The target is the gamma subunit of sarcosine oxidase from Bordetella: MLNEQKVVSPAPRHESPLTGIGQLLAEHGSPNGEFAVDARPQVGLCIFRASPEDAALHAAVASVMGIRLPLPPNTFTQGADVRAIWLGPDEWMLASAVWPARDMEARLRHALGPGHYSVVDVTSGYTSVTLSGRKAPLVLARGCPLDLSARAFAMGECAQSVCFKAPVIVCAGGSGIYELIIRRSFAEYVMLMLRDAYKPIQQADLRY

The starting design is a 70-residue minibinder: MELSPRVRELLEELRRALEEERDAWPANRRALLIGQEIVEELDAELEVDAGPHTYIFRRGRLRIEPRRRR

Backbone model:
């Protein structure tokens, strides 16, 4: 439990009041914004599959979800309540911090009716982890072979990759911010490995 | 170019994983891991056709395109 007011942290679960504000510390590199990794629970995650060429379907999805499904490969779009992440030519992940998957599914089925698309709730299998700070790319590079330079992986781009041998979906948020969507069974391991990878980087900087 | 026995075995395993886990989200995790292992071994891009798609593995990422069947 770390950091709701300023540092804001993982309340994917509702923690006891006993862990209140007095326990807030280890902010994500708070003194100088250097590095933090935080769990950012999603309320709903869906896999949506449909033809990329069905313009009426895409318009209807945009109307009810408040976001267009991205058509350029390896990009994501972000609306007020939903992020749509491209996974393949006919496949997207819809992620929301406010809408349960059942609500997203209901909205989509109401707007689209029967047709050639599918919506699958995957919320229980995955969670999100956010990396932030100016050292975040260096830390992530310790476990992820993706070229994280802004030239190769710019804001608004996403990738299906690996991090310390765990499959991840990585979204580039810009300014040293990355969201990793990870199977729940791997999330704690990956977070620990990322925090461990930062220690040598932090020590090298402080020694001078 | 002649591929090593290990790479040939990994390619067969990859094709099987892509076909068996076609509907598993997200793009089945074995295939992603296997594909990255092959890319690292070959130090090269890898393209594999499976079902209606072509899977293109590069170091650290996967791109999926519609399959060209002509």
């Amino acid at each position: 439990m770390l950091n709701e007011q300023k540092v804001v942290s993982p309340a994917p679960r509702h923690e006891s009041p006993l862990t209140g504000i007095g326990q807030l510390l280890a902010e994500h590199g708070s003194p100088n914004g250097e590095f933090a990794v935080d769990a950012r629970p999603q309320v709903g995650l869906c896999i949506f599959r449909a033809s990329p060429e069905d313009a009426a379907l895409h318009a209807a999805v945009a109307s009810v979800m408040g976001i267009r499904l991205p058509l350029p490969p390896n990009t994501f779009t972000q609306g007020a309540d939903v992020r749509a992440i491209w996974l393949g030519p006919d496949e997207w992940m819809l992620a929301s911090a406010v809408w349960p998957a059942r609500d997203m599914e209901a909205r989509l089925r109401h707007a689209l009716g029967p047709g050639h698309y599918s919506v699958v709730d995957v919320t229980s299998g995955y969670t999100s982890v956010t990396l932030s700070g100016r050292k975040a790319p260096l830390v992530l590079a310790r476990g992820c072979p993706l070229d994280l330079s802004a030239r190769a992986f710019a804001m608004g781009e996403c990738a299906q990759s690996v991090c310390f041998k765990a499959p991840v979906i990585v979204c580039a948020g810009g300014s040293g911010i990355y969201e990793l969507i990870i199977r729940r069974s791997f999330a704690e391991y990956v977070m620990l490995m990322l925090r461990d990878a930062y220690k040598p980087i932090q020590q090298a900087d402080l020694r001078y | 170019m002649e591929l090593s026995p290990r790479v040939r075995e990994l390619l067969e395993e990859l094709r099987r994983a892509l076909e068996e886990e076609r509907d598993a989200w997200p793009a089945n995790r074995r295939a992603l891991l296997i594909g990255q292992e092959i890319v690292e071994e070959l130090d090269a891009e890898l393209e594999v056709d499976a079902g209606p798609h072509t899977y293109i593995f590069r170091r650290g990422r996967l791109r999926i395109e519609p399959r060209r069947r002509r």

The site spans several target strands and nearby loops. In a binder loop, W25 rests against target I47, L87, M93, Y126 and I169. The binder's second helix lays L32, L33 and Q36 across target Q160, V162, K165 and P167, while its third strand pairs with the backbone of target Q160 and extends to P89. All structures and changes in binding described here are computed, not measured.

Q: Does the A27R variant gain or lose affinity compared with the starting design?

A: It is predicted to lose a great deal. Binder A27 sits in a loop and has no steady contact with the target. With arginine there, the binder cannot be placed reliably, so no contacts explain the loss. A long, positive side chain may simply not suit a spot that held a methyl group. A27 stays.

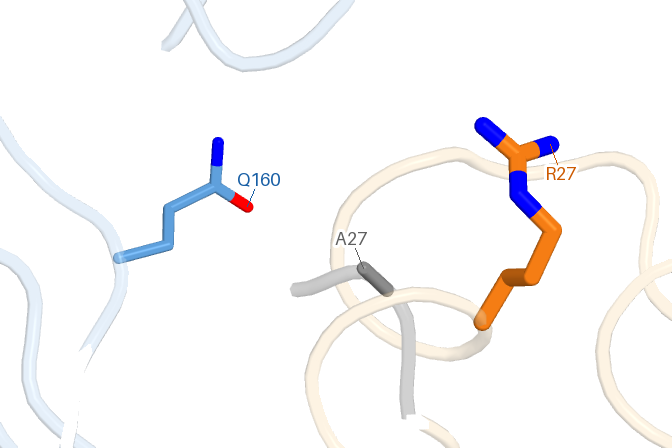
A27R is shown near target Q160, with the old side chain gray, the new one orange and target residues blue. In every panel, a dashed line is a polar contact in that particular model; the text goes by what most predictions agree on, which may be fewer bonds.

Q: Would you expect R61I to help this binder engage the target?

A: No, it is expected to hinder engagement severely. Binder R61, on the third strand, lies against target L146 and hydrogen-bonds to the backbone of A152. The variant has no dependable bound arrangement. Isoleucine is hydrophobic but lacks arginine's reach and side-chain hydrogen-bond donors, which probably accounts for the drop. R61 is kept.

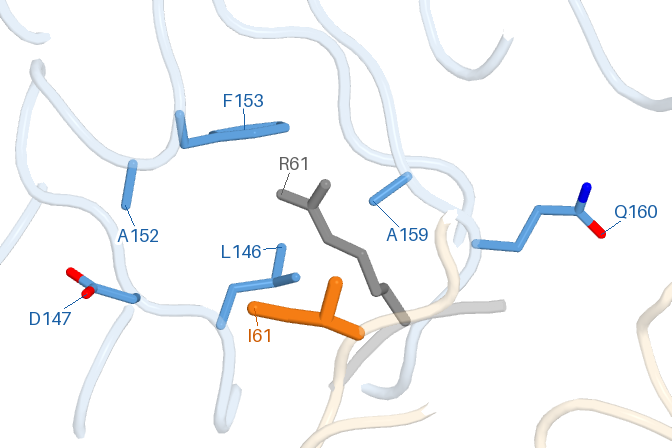
R61I is shown with target L146, D147, A152, F153, A159 and Q160.

Q: Is the variant with H53Y and R59V a stronger binder?

A: Yes, it is predicted to be stronger. On the binder's second strand, H53 only grazes target P89 and D90, whereas tyrosine packs against both and hydrogen-bonds to D90. In a binder loop, valine keeps the contact that R59 makes with target P145. Tyrosine's longer reach is a plausible explanation, but the mutations arrive together and neither can take the credit alone. Both are carried forward.

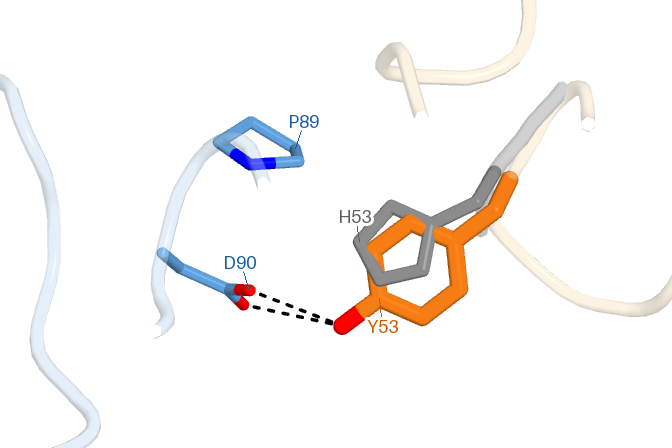
H53Y is shown beside target P89 and D90.

Q: In which direction does L33R shift affinity for the target?

A: Downward; predicted affinity falls far below that of the best design so far. Binder L33 projects from the second helix onto target V162, K165 and P167. The arginine variant finds no convincing placement, perhaps because it puts a charge on nonpolar surface, next to a lysine of the same sign. Leucine stays.

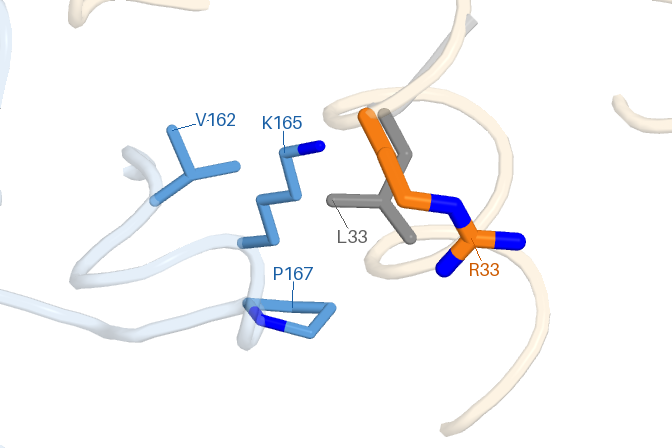
L33R is laid onto the earlier design's pose, with target V162, K165 and P167.

Q: Does L33Y leave binding intact?

A: No, it badly impairs modelled binding. Leucine's packing against target V162, K165 and P167 gives way to an uncertain complex. Tyrosine offers nonpolar surface too, but its ring ends in a hydroxyl, and that extra length and polarity may be hard to accommodate here. The mutation is dropped.

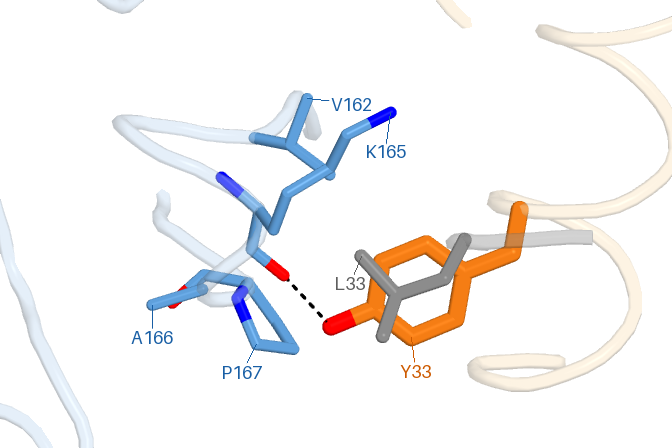
L33Y is shown with target V162, K165, A166 and P167.

Q: Does the L33Q variant gain or lose affinity compared with the best design so far?

A: It loses heavily in the prediction, and its position on the target is unresolved. Glutamine is uncharged and close to leucine in size, so the likely difficulty is a polar amide facing target V162 and P167. Together with arginine and tyrosine, it suggests that this patch prefers a hydrocarbon side chain. Binder L33 remains.

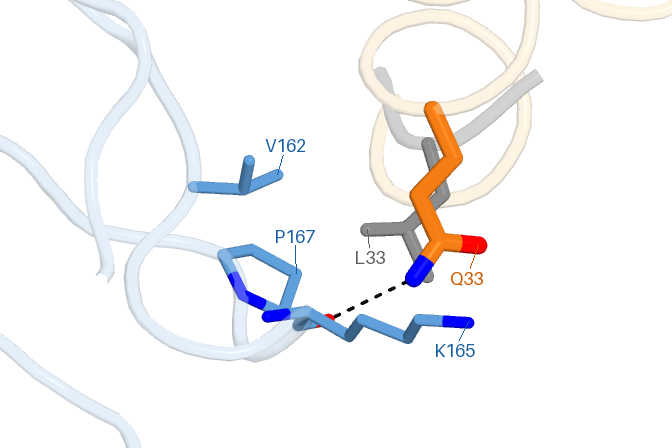
L33Q is shown with target V162, K165 and P167.

Q: Would you expect N28I together with L32N to help the binder engage?

A: No, the pair is predicted to hinder it greatly. Binder N28, in the loop, has no steady partner, while L32 on the second helix covers target Q160, S161, V162 and P167. No reliable complex emerges after the change. Asparagine at 32 may give up useful nonpolar packing, or the branched isoleucine may disturb the loop; these effects cannot be separated. Neither mutation is kept.

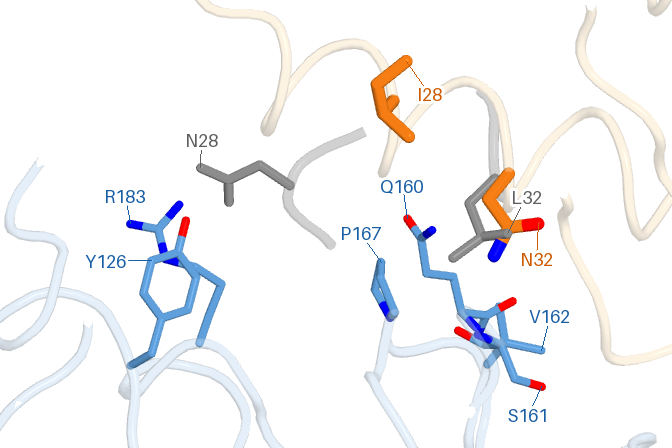
L32N and N28I are laid onto the earlier design's pose, with target Y126, Q160, S161, V162, P167 and R183.

Q: Is the R29E variant a stronger binder?

A: Yes, it is computed to bind more strongly. Binder R29, on the second helix, only brushes target P167. Glutamate packs against Y126, P167 and R183, hydrogen-bonds to Y126 and forms a salt bridge with R183. Offering the target's arginine an opposite charge probably explains the gain, which comes even though binder W25 loses touch with target M93. R29E joins the best design so far.

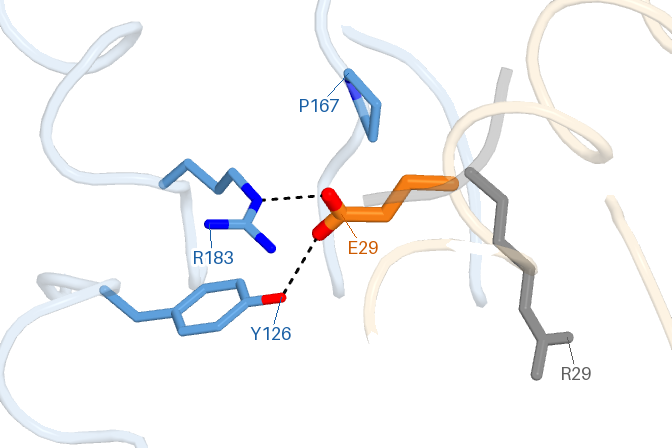
R29E is shown with target Y126, P167 and R183.

Q: In which direction do E29Q and L62Y together shift affinity?

A: Downward, by a large predicted margin. Binder E29 pairs with target R183, and L62 on the third strand makes a backbone hydrogen bond with target Q160. The variant cannot be positioned with confidence. Glutamine keeps glutamate's shape but cannot form a salt bridge, while tyrosine may crowd the paired strands. Either could be responsible, and both are set aside.

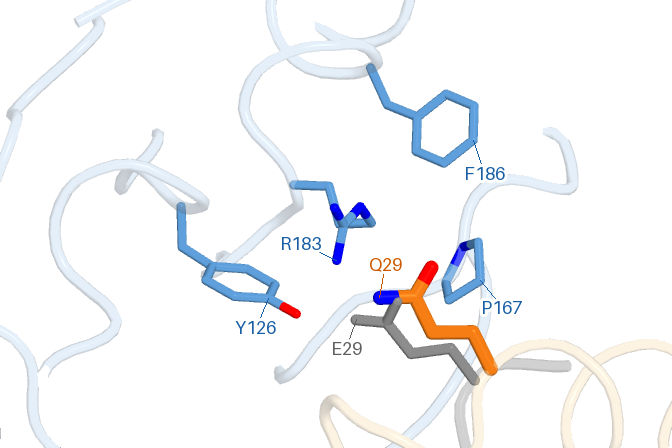
E29Q is shown with target Y126, P167, R183 and F186.

Q: Does A27R leave binding intact now that the binder carries E29, Y53 and V59?

A: No, predicted binding is again much impaired. Alanine has no steady contact, but the arginine in this binder loop lands close to target R49. Repulsion between like charges is a reasonable inference, and may also apply to the earlier A27R variant. A contact gained between binder W25 and target I169 does not rescue it, so alanine stays.

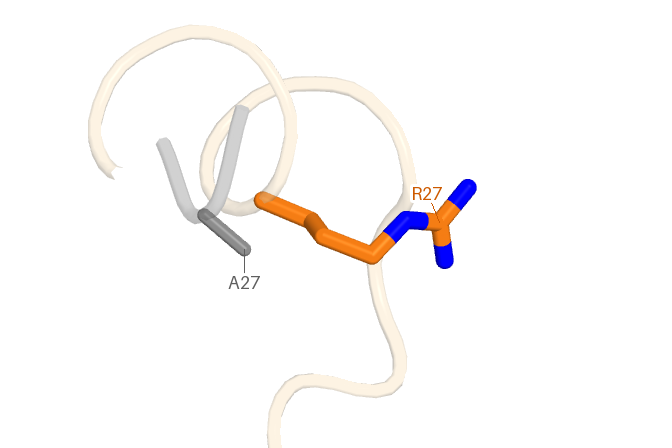
A27R is shown with no target residue close enough to be drawn.

Q: Does the L32V variant gain or lose affinity compared with the best design so far?

A: It gains predicted affinity. Valine keeps leucine's contacts with target Q160 and S161 but no longer reaches V162 or P167. Elsewhere, binder A27 gains a backbone hydrogen bond to target E91, and binder I64 meets target W86. The backbone of binder L62 switches from target Q160 to N74, and binder P66 leaves target P89. A smaller side chain that is still nonpolar may let the whole binder settle differently. L32V is carried forward.

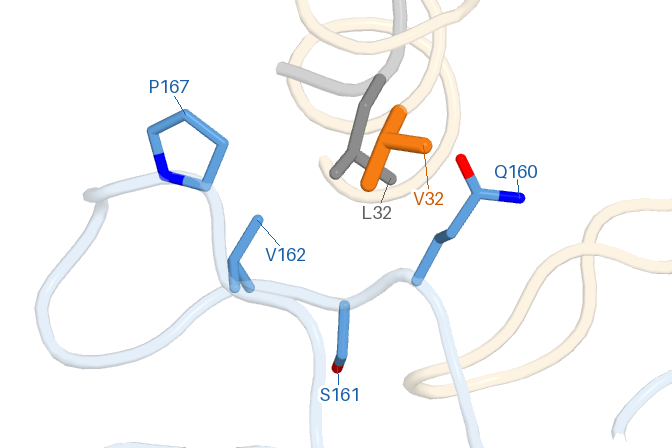
L32V is shown with target Q160, S161, V162 and P167.

Q: Would you expect W25I together with V59R to help engagement?

A: Yes, the pair is expected to help. Binder W25 lies on target I47, R49 and V120; isoleucine retains I47 and V120 and adds a backbone hydrogen bond to R183. At binder position 59, the restored arginine only skims target P145, L146 and D147, where valine rests on P145. Binder E29 also loses its hydrogen bond to target Y126. A more compact residue at 25 may let the loop sit closer, though its effect is not isolated. Both mutations are kept.

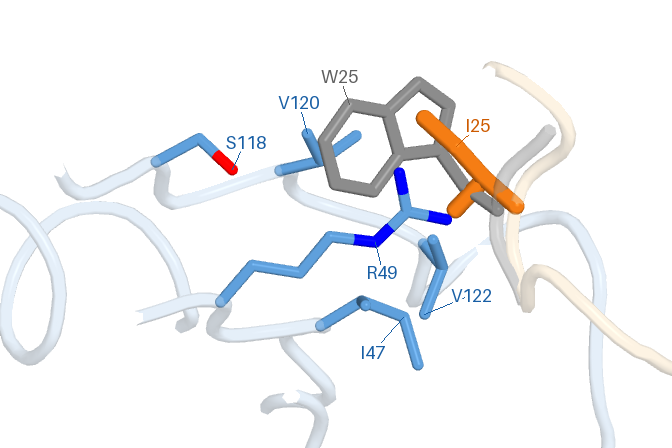
W25I is shown with target I47, R49, S118, V120 and V122.

Q: Is the N28F variant a stronger binder?

A: No, it is predicted to be far weaker. Binder N28 makes only glancing contact with target L87, E91 and Q160, and with phenylalanine no trustworthy complex appears. Such light contacts do not explain so large a loss. Space may be tight, or asparagine may support the loop's shape; either would also fit the variant containing N28I. N28 stays.

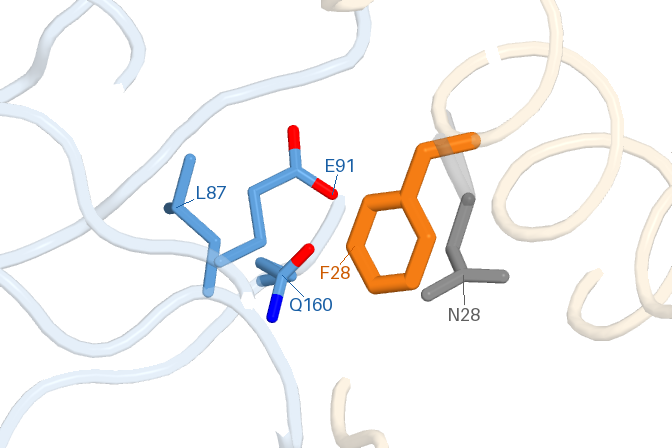
N28F is shown with target L87, E91 and Q160.

Q: In which direction does R59N shift affinity?

A: Neither; predicted affinity is about unchanged. In place of arginine's light touch, binder N59 makes a backbone-to-backbone hydrogen bond with target D147. Binder E29 regains its bond to target Y126, binder Q36 meets target P145, and binder L62 returns from target N74 to Q160. However, binder R61 loses its bond to target A152. The gains and losses appear to cancel, and R59 is retained.

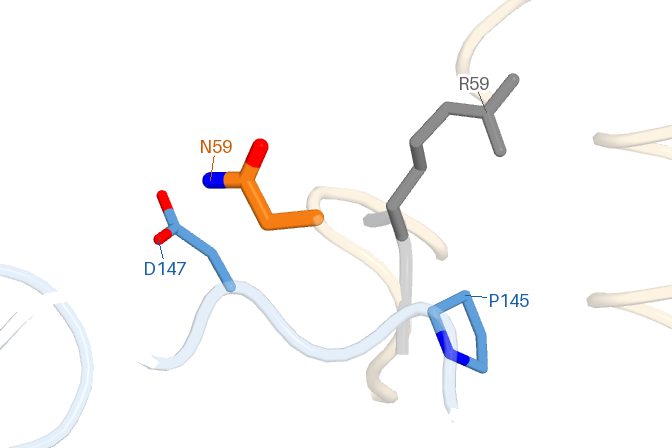
R59N is shown with target P145 and D147.

Q: Do L33F and Y53H together leave binding intact?

A: Yes, modelled binding is essentially untouched. Binder L33 rests on target P167, whereas phenylalanine just brushes V162 and K165. Histidine at 53 contacts target P89, as tyrosine does. Binder E37 gains a salt bridge with target K165, and binder E29 and Q36 gain a hydrogen bond to target Y126 and packing on P145, respectively. A ring without a hydroxyl thus seems tolerable at 33, and tyrosine dispensable at 53, at least in this combination. Neither mutation is adopted.

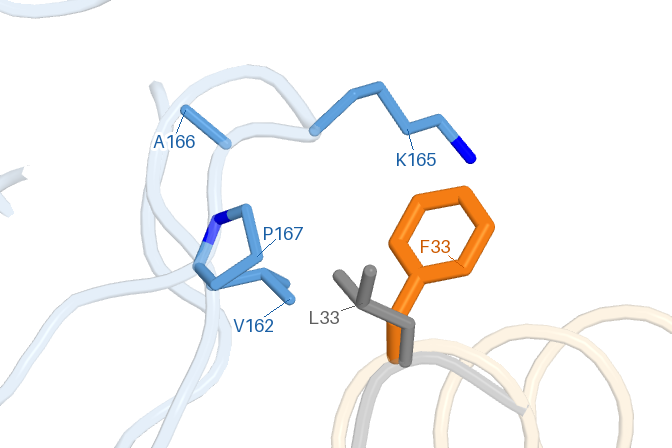
L33F is shown with target V162, K165, A166 and P167.

Q: Does the variant with D23W and G60Q gain or lose affinity?

A: It loses much of its predicted affinity. Binder loop position 23 hardly reaches target R49 as either aspartate or tryptophan. Binder G60, in the loop before the third strand, hydrogen-bonds through its backbone to target S161; glutamine instead leans on D147, and binder R61 comes off target L146. The loop may need glycine's flexibility, but D23W could share the blame. Both are discarded.

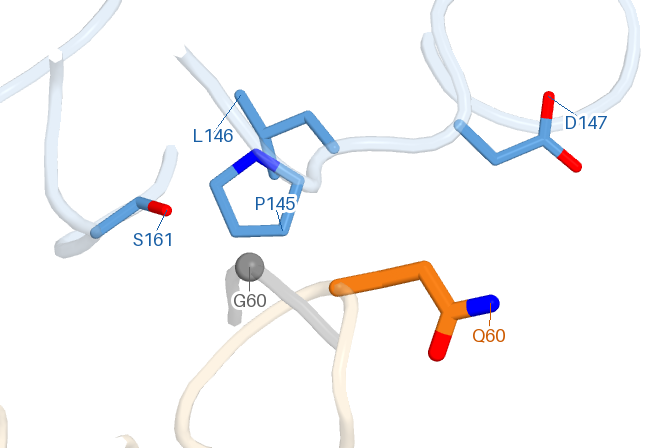
G60Q is shown with target P145, L146, D147 and S161.

The best design overall carries W25I, R29E, L32V and H53Y, with position 59 back at arginine, and is predicted to bind far better than the start, in a confidently modelled complex: MELSPRVRELLEELRRALEEERDAIPANERAVLIGQEIVEELDAELEVDAGPYTYIFRRGRLRIEPRRRR

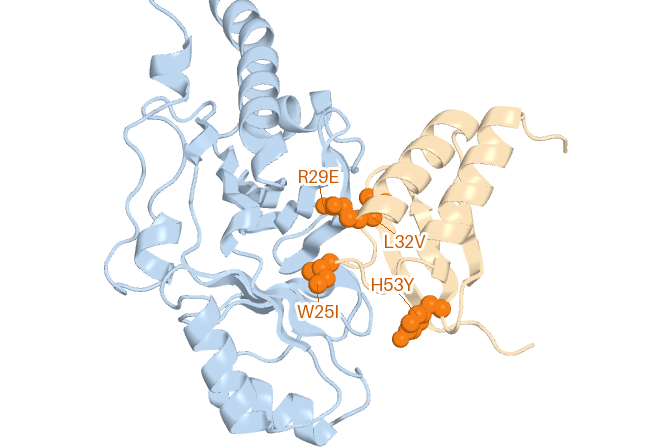
The final complex is shown with the target pale blue, the binder pale orange and the side chains that differ from the start as orange spheres.

Against this target, the predictions favor a binder helix with an acid at 29 facing target R183, a compact nonpolar residue at 32 over Q160 and S161, and a hydrocarbon side chain at 33 near V162 and P167. In the preceding loop, isoleucine at 25 suffices to cover target I47 and V120, alongside backbone hydrogen bonds to R49, E91 and R183. Further along, they favor keeping binder G60 by target S161 and binder R61 against target L146 and A152, with binder I64 on target W86 and P89. Binder positions 53 and 59 seem more forgiving.

The predictions disfavor arginine at binder position 27, bulky hydrophobic residues at 28, polar or positive groups at 33 and isoleucine at 61. Neutralizing E29, making 32 polar and replacing G60 also look risky, as do D23W and L62Y, although that evidence comes only from paired mutations.